The starting design is an antibody Fv modeled against a MerR HTH regulatory family protein from Bosea, or possibly one domain of it.

Target: MLLPDEVRPRLKNDEAAAALGVKPDTLKAWRSRGVGPAFVRVNGAIRYDPVDIAVYLGARRVEPRA

Starting design: VH: QVQLQESGPGLVKPSETLSLTCTVSGGSISGGHQDWGWIRQPPGKGLEWIGSISHSGTTYYNPSLKSRVTISVDTSKNQFSLKMNSMTAADTAVYYCARIIFFKLKKVIKISIMLFDYWGQGTLVTVSS VL: QSALTQPPSVSGAPGQRVAISCTGSSAYIGPGNYVHWYQQLPRTAPKLLIYGNSTRASGVPDRFSGSQSGTSASLVITGLQPEDEADYFCQSIDQSLDAGVFGTGTKVTVL

Binder residues carry H: (heavy) or L: (light) and are numbered sequentially along each chain; target residues have no prefix. CDR-H3 lays H:I101, H:F103, H:I111 and H:I113 along the target helix from P50 to L57, while H:L105 reaches L11. H:Q34 hydrogen-bonds to the G58 backbone, L:Y34 hydrogen-bonds to D49, and L:Y51 rests against V51 and V55.

All structures and binding effects here are computed estimates, untested by experiment. Each variant is built on and compared with the incumbent, the best design so far.

## Variant 1

Does H:G27S with H:F103L improve binding, or is it a liability?

Prediction: Neither; it's neutral. In CDR-H3, leucine keeps A54 but gives up the ring's contacts with I53 and L57, and H:L105 leaves L11. H:S27 loses glycine's faint brush with R61. The contacts don't explain why these losses are tolerated.

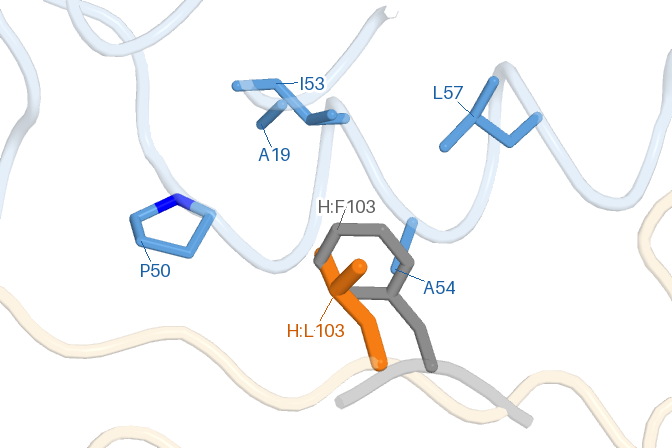
H:F103L beside I53, A54 and L57, with the old side chain gray, the new one orange and target residues blue. Here and below, any dashes link polar atoms that lie close in one sampled model; the description keeps to bonds found in a majority of the models.

## Variant 2

Should I expect H:G31R with H:H55Y to boost binding?

Prediction: No, expect no change. Where glycine grazed V62, the long CDR-H1 arginine reaches P64, and L:Q68 picks up E6. Neither residue at H:55, in CDR-H2, engages the target.

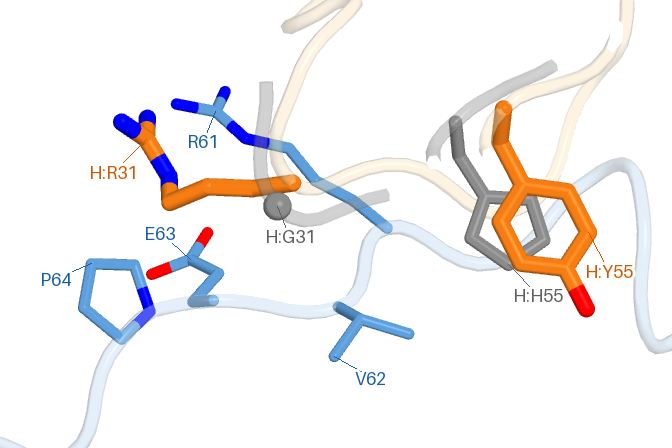
H:G31R and H:H55Y, shown with target residues R61 to P64.

## Variant 3

Is binding lower or higher after H:Q34S and H:F103L?

Prediction: Neither; essentially the same. Serine preserves glutamine's hydrogen bond to the G58 backbone, though not its packing. H:L103 again holds only A54, and H:L105 again loses L11.

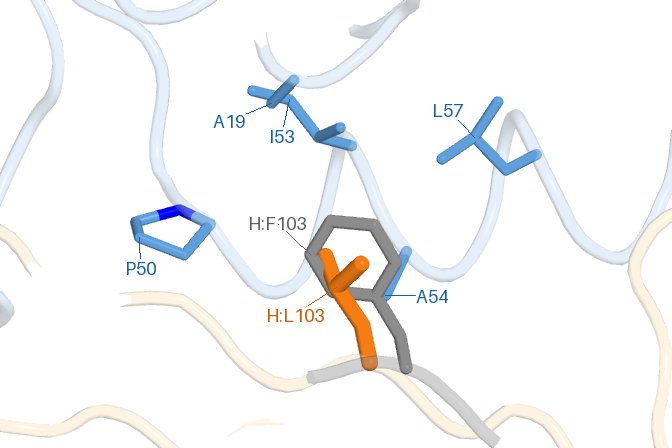
H:F103L near P50, I53, A54 and L57.

## Variant 4

Does the H:G32D, H:I113Q variant weaken or strengthen the association?

Prediction: Weakens it greatly, leaving no reliable bound model. H:I113 lay against P50, V51 and A54, a nonpolar patch that probably suits glutamine poorly. H:G32 made no steady contact, but aspartate could also disturb CDR-H1.

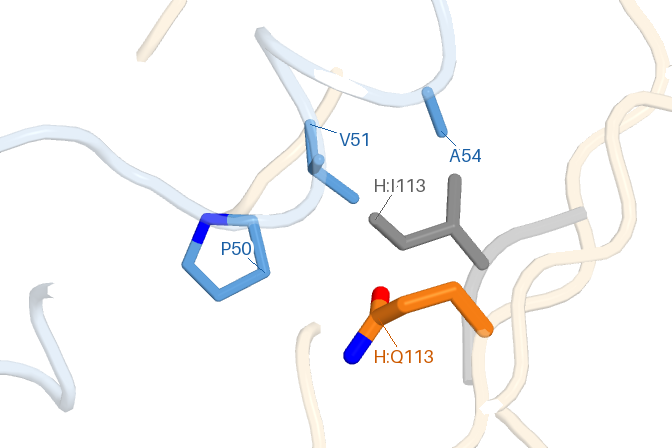
H:I113Q with P50, V51 and A54.

## Variant 5

Does H:G27D with H:G31R help binding or hurt it?

Prediction: Neither; it's neutral. Like glycine before it, H:D27 only skims R61, forming no salt bridge. H:R31 trades a glancing contact with V62 for equally light ones with E63 and P64.

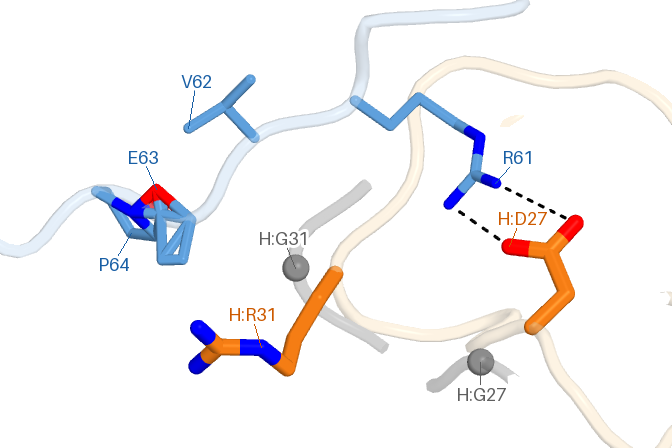
H:G27D and H:G31R alongside R61, V62, E63 and P64.

## Variant 6

Should I expect H:I101W with H:L105F to boost binding?

Prediction: No, expect a steep decline. H:I101 fitted against A54 and V55, and H:L105 against L11. With both enlarged, the binder cannot be placed confidently. Crowding is plausible, though either ring could be responsible.

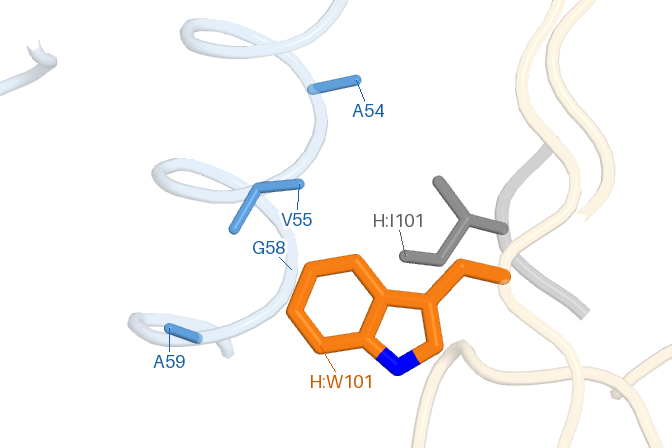
H:I101W with A54, V55, G58 and A59.

## Variant 7

Is binding lower or higher after H:G27S and L:S54Y?

Prediction: Neither; essentially the same. In CDR-L2, tyrosine replaces an unengaged serine, meeting P4 and R8 and hydrogen-bonding to R8. H:27 still only brushes R61. The added contacts bring no evident benefit.

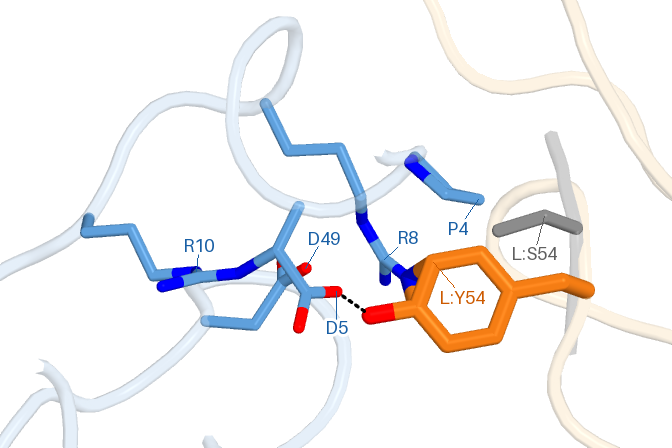
L:S54Y near P4, D5 and R8.

## Variant 8

Does the H:I113L, L:Y51R variant weaken or strengthen the association?

Prediction: Weakens it, and the bound arrangement becomes uncertain. Both original residues touched V51, with H:I113 also covering P50 and A54, and the framework's L:Y51 covering V55. A charge beside these valines may be costly, as may leucine's different branching.

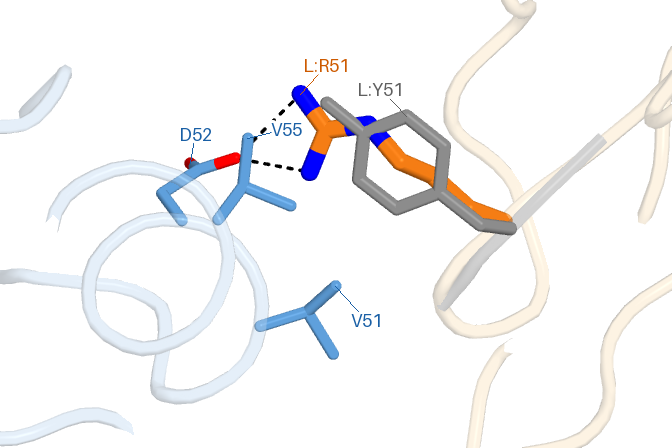
L:Y51R with V51, D52 and V55.

## Variant 9

Does H:G31R with H:Q34L improve binding, or is it a liability?

Prediction: It improves binding. Leucine gives up glutamine's hydrogen bond but stays against G58, where the lack of a side chain may welcome a compact nonpolar group. H:R31 sits near R61 despite their like charges, where glycine only grazed V62. Earlier pairs containing H:G31R were neutral, which hints at leucine or the combination without isolating either. Both mutations enter the incumbent.

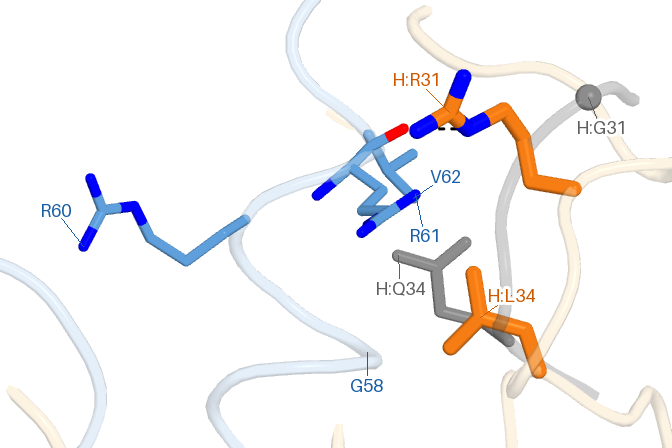
H:Q34L and H:G31R beside G58, R60, R61 and V62.

## Variant 10

Should I expect L:G32D with L:T55R to boost binding?

Prediction: Yes, a boost is likely. Neither original residue made steady contact. Now L:D32 in CDR-L1 forms a salt bridge with R10, while L:R55 in CDR-L2 bridges to D49 and D52 and leans against V51.

CDR-H3 contacts shift too: H:V108 gains L11 and E15, H:I109 gains R10, H:I111 leaves P9, and H:K107 loses its salt bridge to E15. Matching the target's charges plausibly outweighs those losses, though each mutation's share is unknown. Both are carried forward.

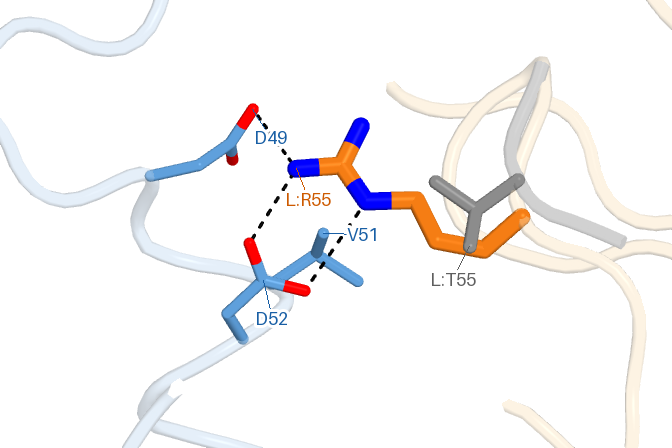
L:T55R with D49, V51 and D52.

## Variant 11

Is binding lower or higher after H:D35L and H:K107F?

Prediction: Neither; essentially the same. Phenylalanine puts the now idle H:107 against E15, A18 and A19, while H:35 stays off the target. Covering this neighboring helix apparently adds little.

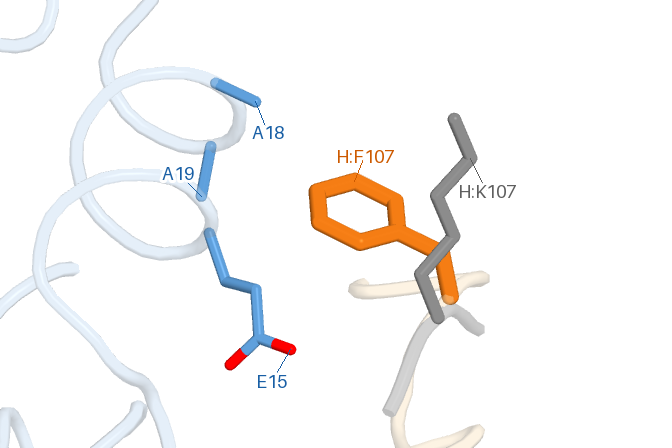
H:K107F beside E15, A18 and A19.

## Variant 12

Does the H:H33W, L:Y34K variant weaken or strengthen the association?

Prediction: Weakens it greatly. Lysine makes a salt bridge to D49 but sacrifices tyrosine's packing against D49 and V51 and its hydrogen bonds to D49 and the V51 backbone. That may be a poor trade. Tryptophan keeps histidine's L57 contact, yet its bulk could share the blame.

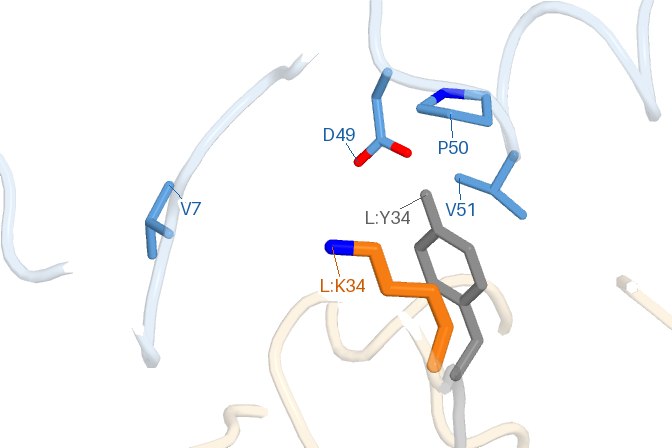
L:Y34K with D49, P50 and V51.

## Variant 13

Does L:Y51M with L:S54H help binding or hurt it?

Prediction: It's a liability. Methionine retains tyrosine's V55 contact, and histidine, replacing an unengaged serine, skims D5, R8 and D49. H:R31 gains a hydrogen bond to the R60 backbone, but packing is lost between H:V108 and L11, H:I109 and R10, and L:Y34 and D49. That suggests a looser overall fit.

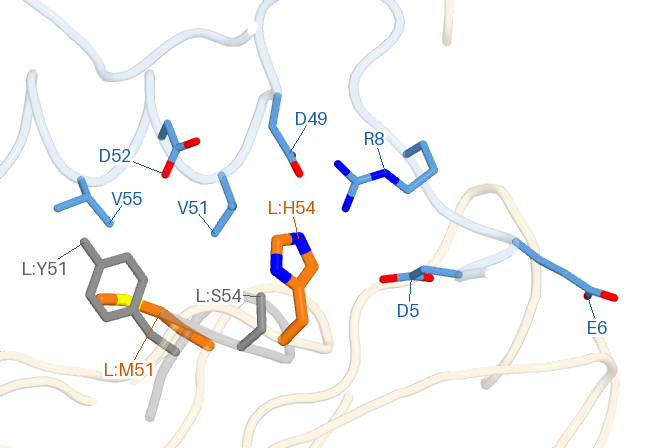
L:Y51M and L:S54H near D5, R8, D49 and V55.

## Variant 14

Should I expect H:L34F with L:G30F to boost binding?

Prediction: No, expect a decline. H:F34 still meets G58, and L:30 stays off the target. Although L:Y51 gains V51, H:R31 no longer rests against R61, nor H:H33 against L57. The larger ring at H:34 may displace its neighbors, or losing glycine may strain CDR-L1.

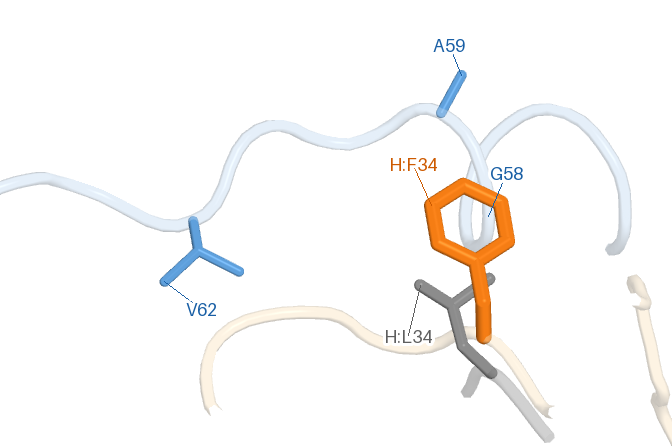
H:L34F with G58, A59 and V62.

## Variant 15

Is binding lower or higher after H:S56R and L:G100A?

Prediction: Neither; essentially the same. These CDR-H2 and CDR-L3 positions make no steady target contact before or after. Elsewhere, L:Q68 gains a hydrogen bond to R8 and H:R31 loses packing against R61.

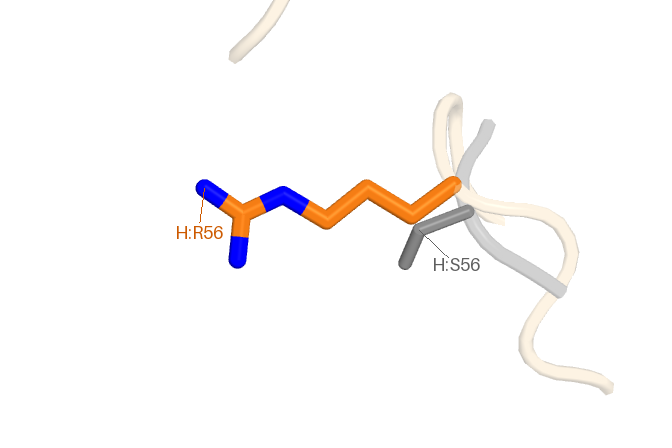
H:S56R, with no target residue near enough to draw.

## Variant 16

Does the H:R31Q, H:H33W variant weaken or strengthen the association?

Prediction: Weakens it. Arginine lay along R61 and hydrogen-bonded to its backbone; glutamine only grazes R61 and V62. Tryptophan keeps the L57 contact, while H:I109 loses R10. Arginine's contacts may outweigh its charge repulsion, but H:H33W has now appeared in two declining variants.

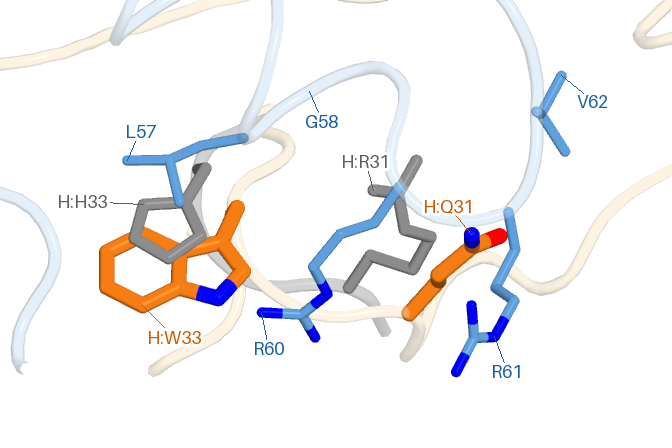
H:R31Q and H:H33W beside L57, R61 and V62.

## Variant 17

Does H:R31M with L:Y51P improve binding, or is it a liability?

Prediction: It's a liability. Methionine cannot reproduce arginine's hydrogen bond and merely brushes R60 to V62, while proline scarcely reaches V55, which tyrosine covered. L:Q68 gains a hydrogen bond to R8, but H:L34 loses G58, H:I101 loses V55 and H:I109 loses R10. Either mutation could unsettle the fit.

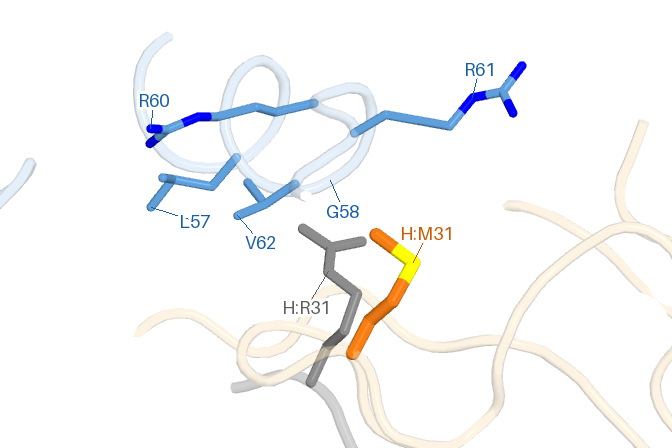
H:R31M near R60, R61 and V62.

## What this target wants

The best design is variant 10, carrying H:G31R, H:Q34L, L:G32D and L:T55R. It is predicted to bind far better than the start, with moderate confidence in the modeled interface.

Final design: VH: QVQLQESGPGLVKPSETLSLTCTVSGGSISRGHLDWGWIRQPPGKGLEWIGSISHSGTTYYNPSLKSRVTISVDTSKNQFSLKMNSMTAADTAVYYCARIIFFKLKKVIKISIMLFDYWGQGTLVTVSS VL: QSALTQPPSVSGAPGQRVAISCTGSSAYIGPDNYVHWYQQLPRTAPKLLIYGNSRRASGVPDRFSGSQSGTSASLVITGLQPEDEADYFCQSIDQSLDAGVFGTGTKVTVL

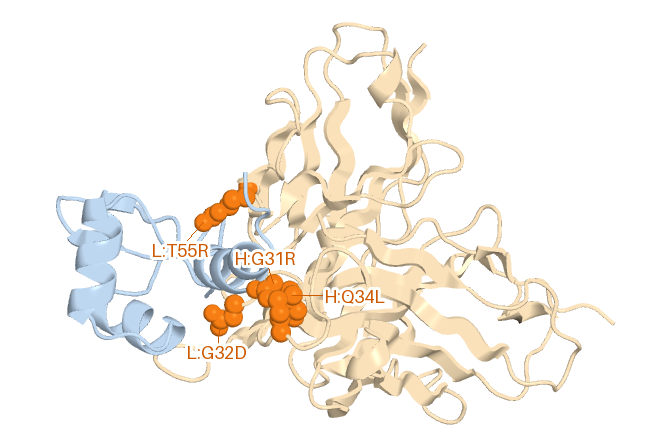
The final complex, with the target pale blue, the binder pale orange and side chains that differ from the start as orange spheres.

The predictions favor a nonpolar core along the P50 to G58 helix: isoleucine at H:101 and H:113, leucine at H:34, and phenylalanine or leucine at H:103. Beside it, they favor tyrosines at L:34 and L:51, and arginine at H:31 to reach the R61 backbone. Around the rim they favor complementary charges, with aspartate at L:32 facing R10 and arginine at L:55 facing D49 and D52.

Because mutations came in pairs, individual preferences remain inferences. The predictions discourage polar or charged groups against P50, V51, A54 and V55, replacing either tyrosine, and bulkier aromatics at H:33, H:34, H:101 or H:105. Extra peripheral contacts from L:54 or H:107 show no predicted gain.